Fitting a minibinder to a cytoplasmic protein from Escherichia

A surface that mixes oily and charged groups sets a binder two tasks. It must cover the nonpolar side chains closely enough to exclude water, while leaving each nearby charge either solvated or paired with a polar partner. The site on this target, a cytoplasmic protein from Escherichia, is such a surface, built from helices and a loop at the end of the chain.

The target sequence, which may be one domain of the protein: MFKDKTLAADISALMLNIGSQLDASVLYVQQACDESELNIYRSAVGEIMGRMLIDIMNPIYKQHPELKPKELN

The starting minibinder, 87 residues long: DEQREFAIEAMESLAEYVKEKAKEDPKFEDVAEQAQSFLEALKDPKSAPKSPEAQALARIIIAAADYFSDDGFPEEKVAAALEVLKN

Computed backbone of the complex, before any changes:
Amino acid sequence: MFKDKTLAADISALMLNIGSQLDASVLYVQQACDESELNIYRSAVGEIMGRMLIDIMNPIYKQHPELKPKELN
Amino acid sequence: DEQREFAIEAMESLAEYVKEKAKEDPKFEDVAEQAQSFLEALKDPKSAPKSPEAQALARIIIAAADYFSDDGFPEEKVAAALEVLKN
């Protein structure tokens, strides 16, 4: 996905930022809502993040392996 | 140490589940590899993801694996894995 490396890098960074914000929003909901509402919201966020990974991020990393964040240091 | 052991158990379960799903759906092959890589990192205390980008990717992998689990994953084990990422 995306032949242009700069575009691919920008979209990858966007996806990572969105994922971090979604994760932070789950923590906020956990503190503000009961477990029933939290479970509904967390499930929806998980679906969104899973689709981001499978359909956008992983296709980018197949085309541009050097953009994949290092899992170690 | 107990938190790390719980996180390892959680990730072992998630990685195994995603490997089984990858047999049915090729889209999960990359997720299975990503889950296995994070599991290996958890086993080495010096290898924890420290960059914000690596932590964000790890959280996305965990969320994706948890979401695609049919039986659900115990929230305690998911929380333990996420807690190891916070350092």

The binder initially meets the target mainly through its second and third helices. Each trial makes a few replacements in the best design so far, called the reference. All structures and changes in binding described here come from computation, not measurement.

Trial 1. Predicted affinity with K46G and A48M: no real departure from the reference. Both sit in a binder loop. Position 46 has no lasting contact with the target in either form, and the faint touch of A48 on target E71 disappears with methionine. Binder F28 comes to rest on target I54, with no evident net benefit. Neither replacement is kept.

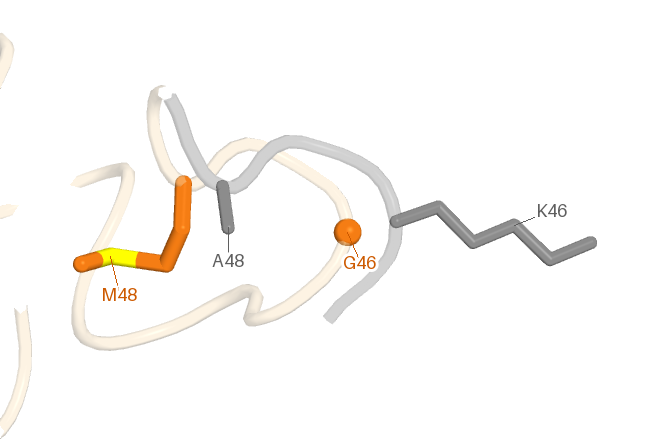
Binder replacements A48M and K46G, with old side chains gray and new ones orange; target residues, blue in close-ups, are too distant to appear here. Only one of the repeated predictions is pictured each time, with dashes for its possible hydrogen bonds; some don't hold up in repeat predictions, and the text doesn't count them.

Trial 2. When K27E and A79I enter the reference, predicted binding improves. On binder helix 2, K27 lies against target I54. Glutamate preserves that contact and adds a salt bridge to target R51, whose charge a lysine would repel. Binder F28 also settles on I54, while position 79, on helix 4, has no consistent partner before or after. The charge reversal is a tempting explanation, but it is not tested alone. Both replacements carry forward.

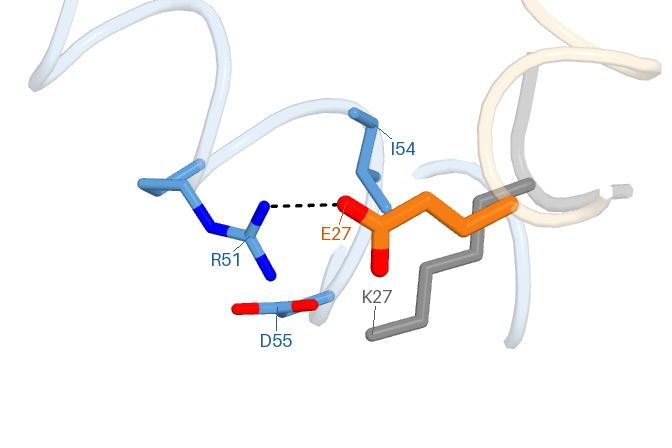
Binder K27E with target R51, I54 and D55.

Trial 3. Binding by the A56Q, L57E and R59K variant is predicted to trail that of the reference. All three lie on binder helix 3. Q56 keeps alanine's contact with target L16, reaches S20 and hydrogen bonds to D23. However, K59 loses the salt bridge that arginine makes with target D23, and E57 meets only target P69, where leucine covers both P69 and L72. A lost ion pair and a charge on a nonpolar patch plausibly outweigh the gains. The reference stands.

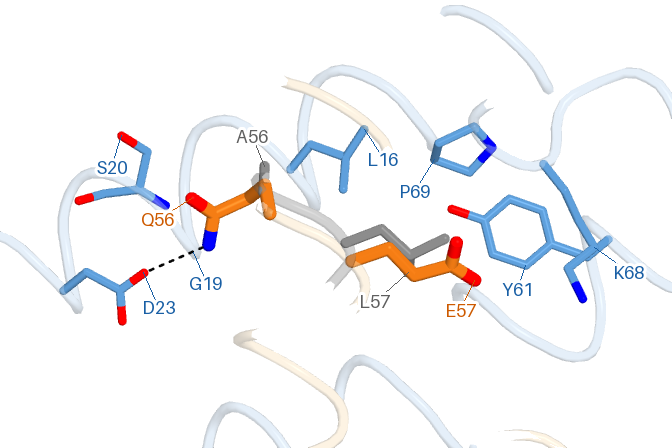
Binder L57E and A56Q among target residues including L16, S20, D23 and P69.

Trial 4. K50R, L57V and A64L together probably impair binding, according to the prediction. Binder loop position 50 only grazes target E71 either way. On helix 3, the shorter V57 holds target L72 but loses P69, while L64 presses on target G50, which alanine scarcely reaches. Binder S37 and Y67 gain contacts, but I60 leaves target L16 and G19, and binder V31 leaves target I54. Redistributing bulk may disturb how the helix sits, and the set is dropped.

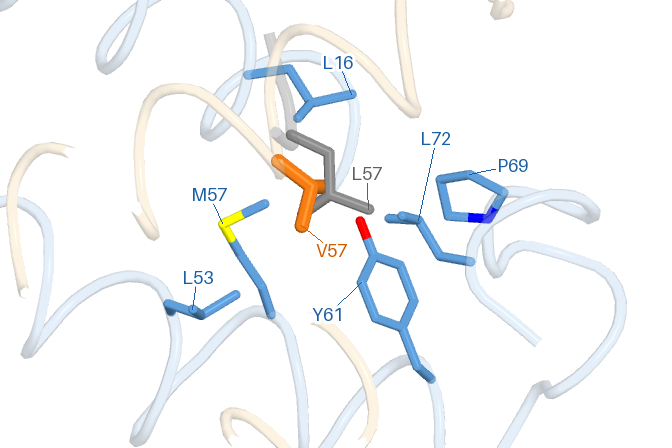
Binder L57V with target L16, L53, M57, Y61, P69 and L72.

Trial 5. Grafting S51N and E53Y onto the reference greatly loosens its predicted grip. In the reference, binder loop residue S51 hydrogen bonds to target E71, and E53 on helix 3 rests against target L16 and P69. The variant cannot be placed reliably on the target, so its contacts are unknown. Larger side chains may crowd this corner, though neither can be blamed separately. Both are discarded.

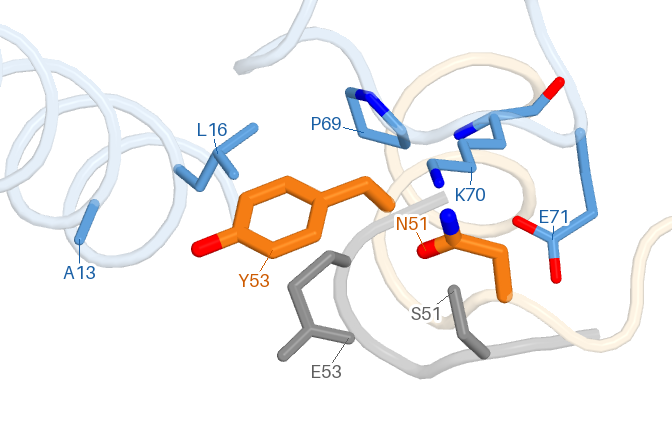
Binder E53Y and S51N, laid onto the earlier design's pose, near target A13, L16, P69, K70 and E71.

Trial 6. Predicted affinity with F38L and A63G: an improvement over the reference. On binder helix 2, leucine takes over phenylalanine's contact with target L72. On helix 3, A63 sits against target M49, whereas glycine only skims M49 and G46. Binder S51 also gains a backbone hydrogen bond to target E71. Both replacements remove bulk, which may let the surfaces settle together more comfortably. The pair joins the reference.

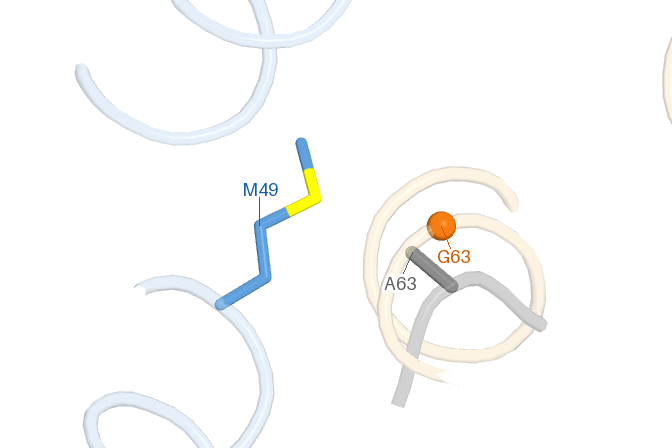
Binder A63G beside target M49.

Trial 7. When V31L and F68Y are introduced, modelled binding holds steady. On binder helix 2, V31 nestles against target L53 and I54, but leucine retains only a light touch on L53. On helix 3 the trade runs the other way: F68 merely brushes target L53, while tyrosine lies on G50 and I54. The loss and gain may cancel, and the reference is unchanged.

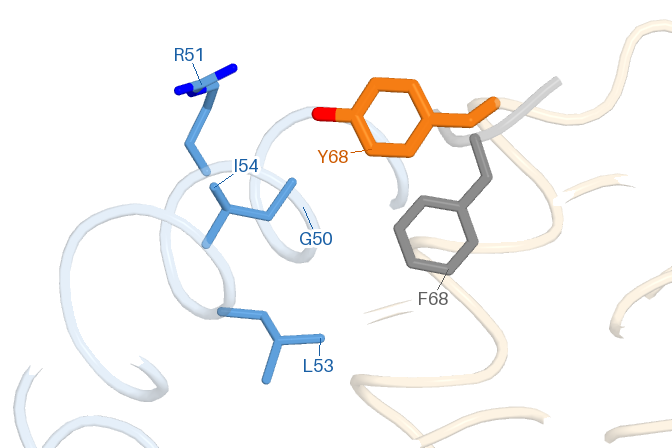
Binder F68Y with target G50, R51, L53 and I54.

Trial 8. Binding by the A41M, Q55K and F68Y variant is expected to fall short of the reference. On binder helix 2, methionine reaches target E71 and L72, which A41 does not engage. Y68 again covers target G50 and I54, and position 55 on helix 3 stays clear of the target. The added contacts do not explain the decline. None of the three is retained.

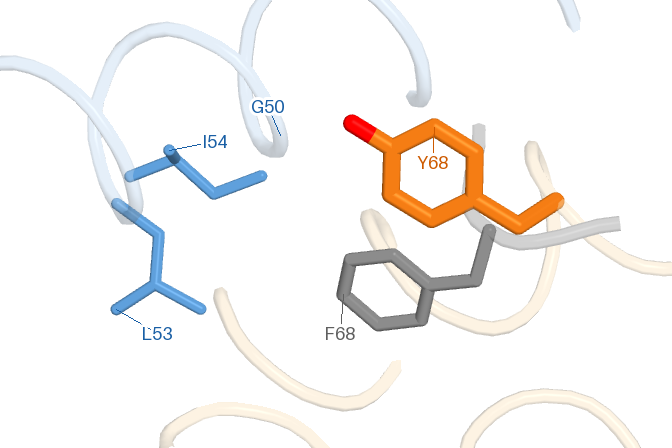
Binder F68Y beside target G50, L53 and I54.

Trial 9. E27L, A41L and I79L probably weaken binding, as modelled. Binder L27 still lies on target I54 and escapes glutamate's closeness to the like charge of target D55, but it cannot form the salt bridge to R51. Binder L41 and F68 pick up target L72 and I54 respectively, and position 79 remains marginal. Leucine may be a poor match for the charged surroundings of position 27, although the cause is not isolated. The reference stays.

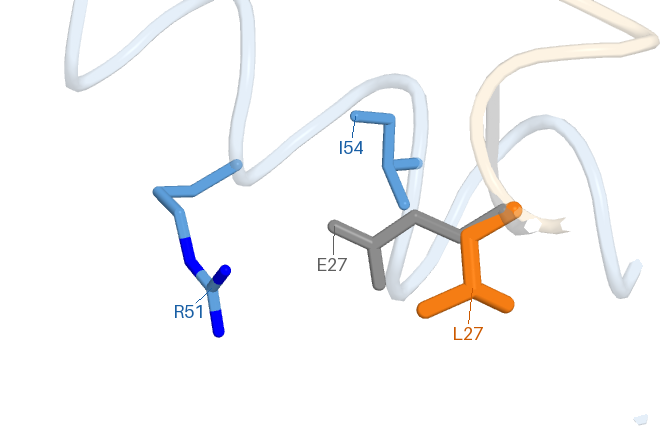
Binder E27L with target R51 and I54.

Trial 10. Grafting E9K and A41M onto the reference leaves its predicted grip about the same. Position 9, on binder helix 1, is off the interface with either charge. M41 again extends to target E71 and L72, where alanine makes no stable contact, yet the extra coverage brings no apparent reward. Neither replacement is adopted.

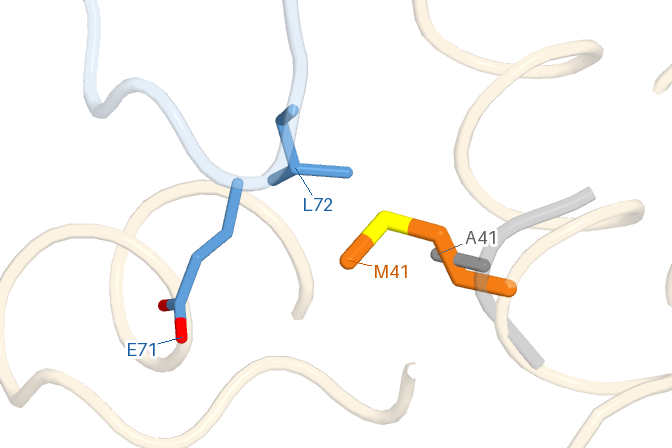
Binder A41M with target E71 and L72.

Trial 11. Predicted affinity with A41M and D66V: a decline from the reference. M41 reaches target L72, while on binder helix 3, valine gives up the contact of D66 with target S43. New contacts from binder F68 to target I54 and binder I79 to target R42 do not compensate. Since A41M is tolerated in trial 10, suspicion falls on valine, which offers serine no polar partner and is a mediocre helix former. The pair is set aside.

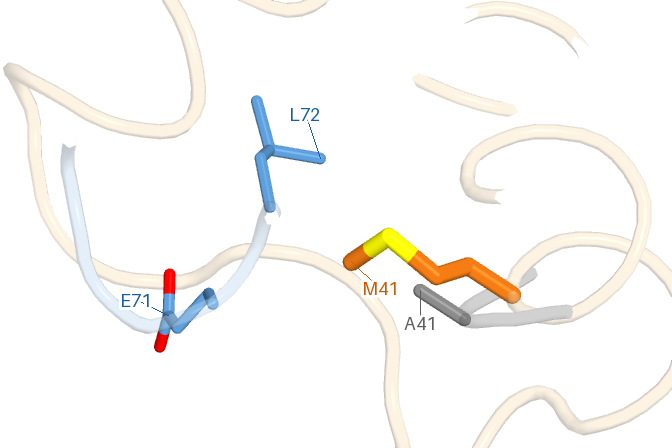
Binder A41M in this variant, beside target E71 and L72.

Trial 12. When A7G, D25N and D71N are introduced, computed binding improves. Position 7 is on binder helix 1 and the other two are in loops, and none engages the target before or after. Binder E27 even loses its salt bridge to target R51, so that pairing appears dispensable. The contacts do not account for the gain, though removing two negative charges might ease long-range repulsion from the target's acidic groups. All three carry forward.

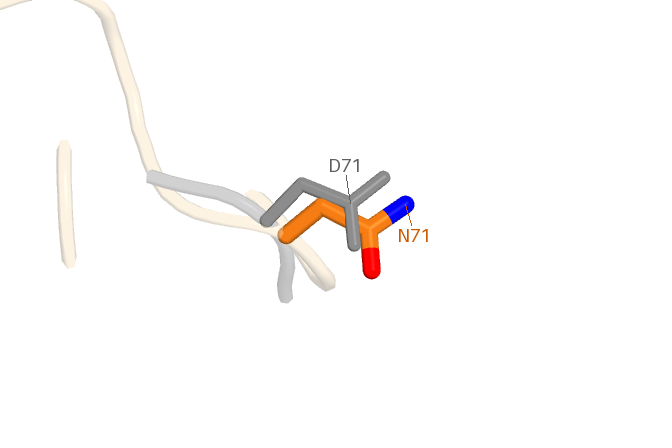
Binder D71N, with no target residue near enough to draw.

Trial 13. Binding by the A41M, Q55K and E76D variant is predicted to lag behind the reference. A41 just grazes target E71, whereas methionine leans on both E71 and L72. Binder positions 55 and 76, on helices 3 and 4, remain without partners. Binder S37 loses its hydrogen bond to the backbone of target N73, a possible cost. Q55K has now appeared in two declines, but never alone. The reference is retained.

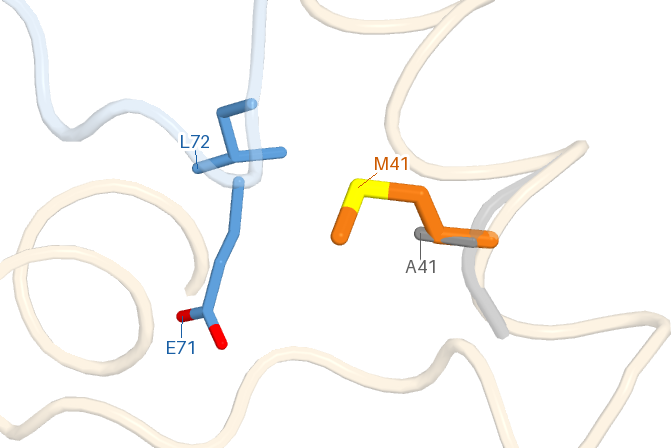
Binder replacement A41M next to target E71 and L72.

Trial 14. L38H and I79T probably impair binding, and the predicted loss is large. Binder L38 rests on target L72, but the more polar histidine only brushes E71. T79 loses isoleucine's slight touch on target Q30. Binder L57 also leaves target L72, binder S37 releases target N73, and binder D30 no longer lies against target N58. Despite new contacts from binder A41 and Y67, this suggests that the nonpolar cluster around target L72 is disrupted. Neither replacement is kept.

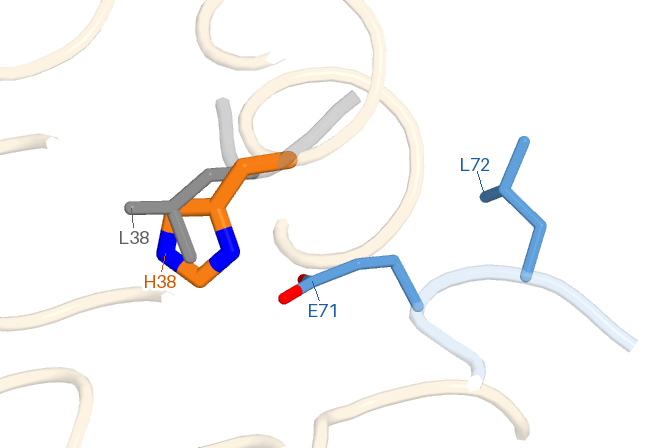
Binder L38H with target E71 and L72.

Trial 15. Grafting L38F and S69A onto the reference loosens its modelled grip. The restored phenylalanine lies against target E71 instead of L72, and binder loop position 69 stays out of contact. Binder S37 and K50 lose their hydrogen bonds to the target's terminal loop, and V31 slips off target I54. In return, binder F68 meets target G50 and binder E75 pairs with target R42. Together with trial 6, this suggests that leucine fits position 38 better, though neither trial isolates it. The reference stands.

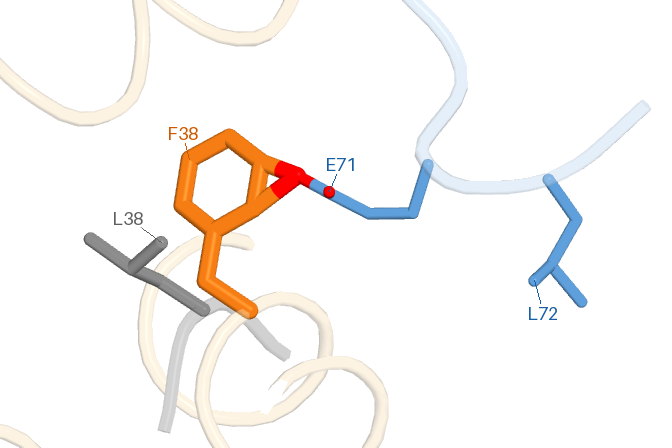
Binder L38F with target E71 and L72.

Trial 16. Predicted affinity with A58Y and D66T: lower than that of the reference. Both are on binder helix 3. Tyrosine covers target L72, which A58 hardly reaches, but binder L38 loses that same partner, as if displaced. T66 trades aspartate's hydrogen bond with target S43 for glancing contacts with R42, S43 and G46. Binder D30 and R59 also sit less closely against target N58 and D23. Either replacement could be responsible, and both are dropped.

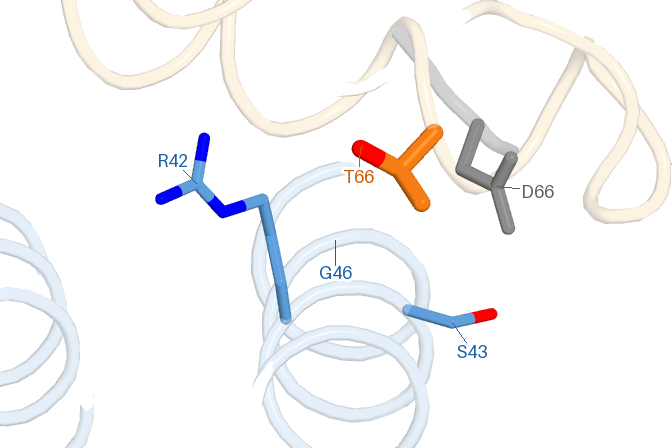
Binder D66T with target R42, S43 and G46.

Trial 17. When V31S, L38K and L57A are introduced, predicted binding declines sharply. In the reference, binder V31 covers target L53 and I54, binder L38 and L57 share target L72, and L57 also meets target P69. No trustworthy arrangement of the complex emerges for the variant. Exchanging three hydrophobic side chains for a polar, a charged and a very short one likely removes much of the incentive to associate. The set is rejected.

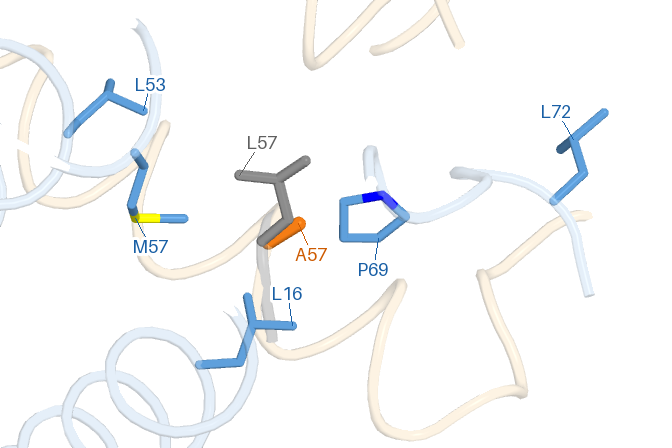
Binder L57A with target L16, L53, M57, P69 and L72.

The best design overall is the one from trial 12, which is predicted to bind far better than the start and has a confidently modelled interface. It carries A7G, D25N, K27E, F38L, A63G, D71N and A79I.

Its sequence: DEQREFGIEAMESLAEYVKEKAKENPEFEDVAEQAQSLLEALKDPKSAPKSPEAQALARIIIGAADYFSDNGFPEEKVIAALEVLKN

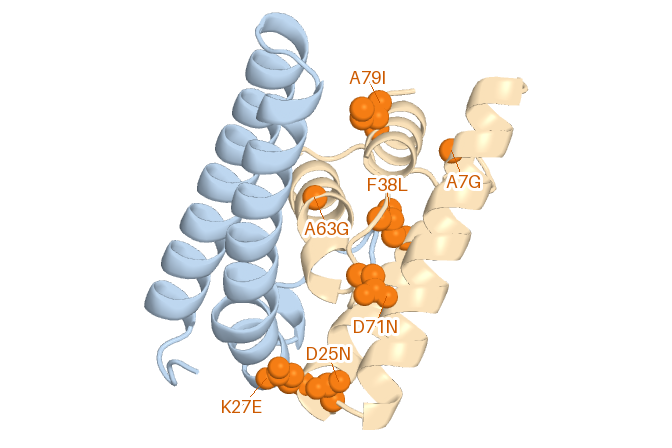
The whole final complex, with the target pale blue, the binder pale orange and side chains that differ from the start as orange spheres.

The predictions favor a binder with a closely fitted aliphatic center. Binder I60 sits among target L16, G19, M49, L53 and M57, binder V31 covers target L53 and I54, and leucines at binder positions 38 and 57 hold target L72. Small residues at binder positions 58, 63 and 64 appear to leave room for that fit, while the ring of Y67 spreads across target E47, G50, R51 and I54.

Around this center, the predictions favor polar partners. Binder R59 and D30 form salt bridges with target D23 and K62, and binder D66, S51 and S37 hydrogen bond to target S43, E71 and the backbone of N73, respectively. Glutamate at binder position 27 and neutral amides at 25 and 71 belong to the favored combination, although their individual shares are unknown.

The changes to avoid, judging from grouped replacements, are polar or shortened side chains at binder positions 38 and 57, added bulk at 51 and 53, and loss of the aspartate at 66. Extra contact alone is a poor guide: larger side chains at binder position 41 repeatedly reach the target, yet no variant carrying one improves predicted binding.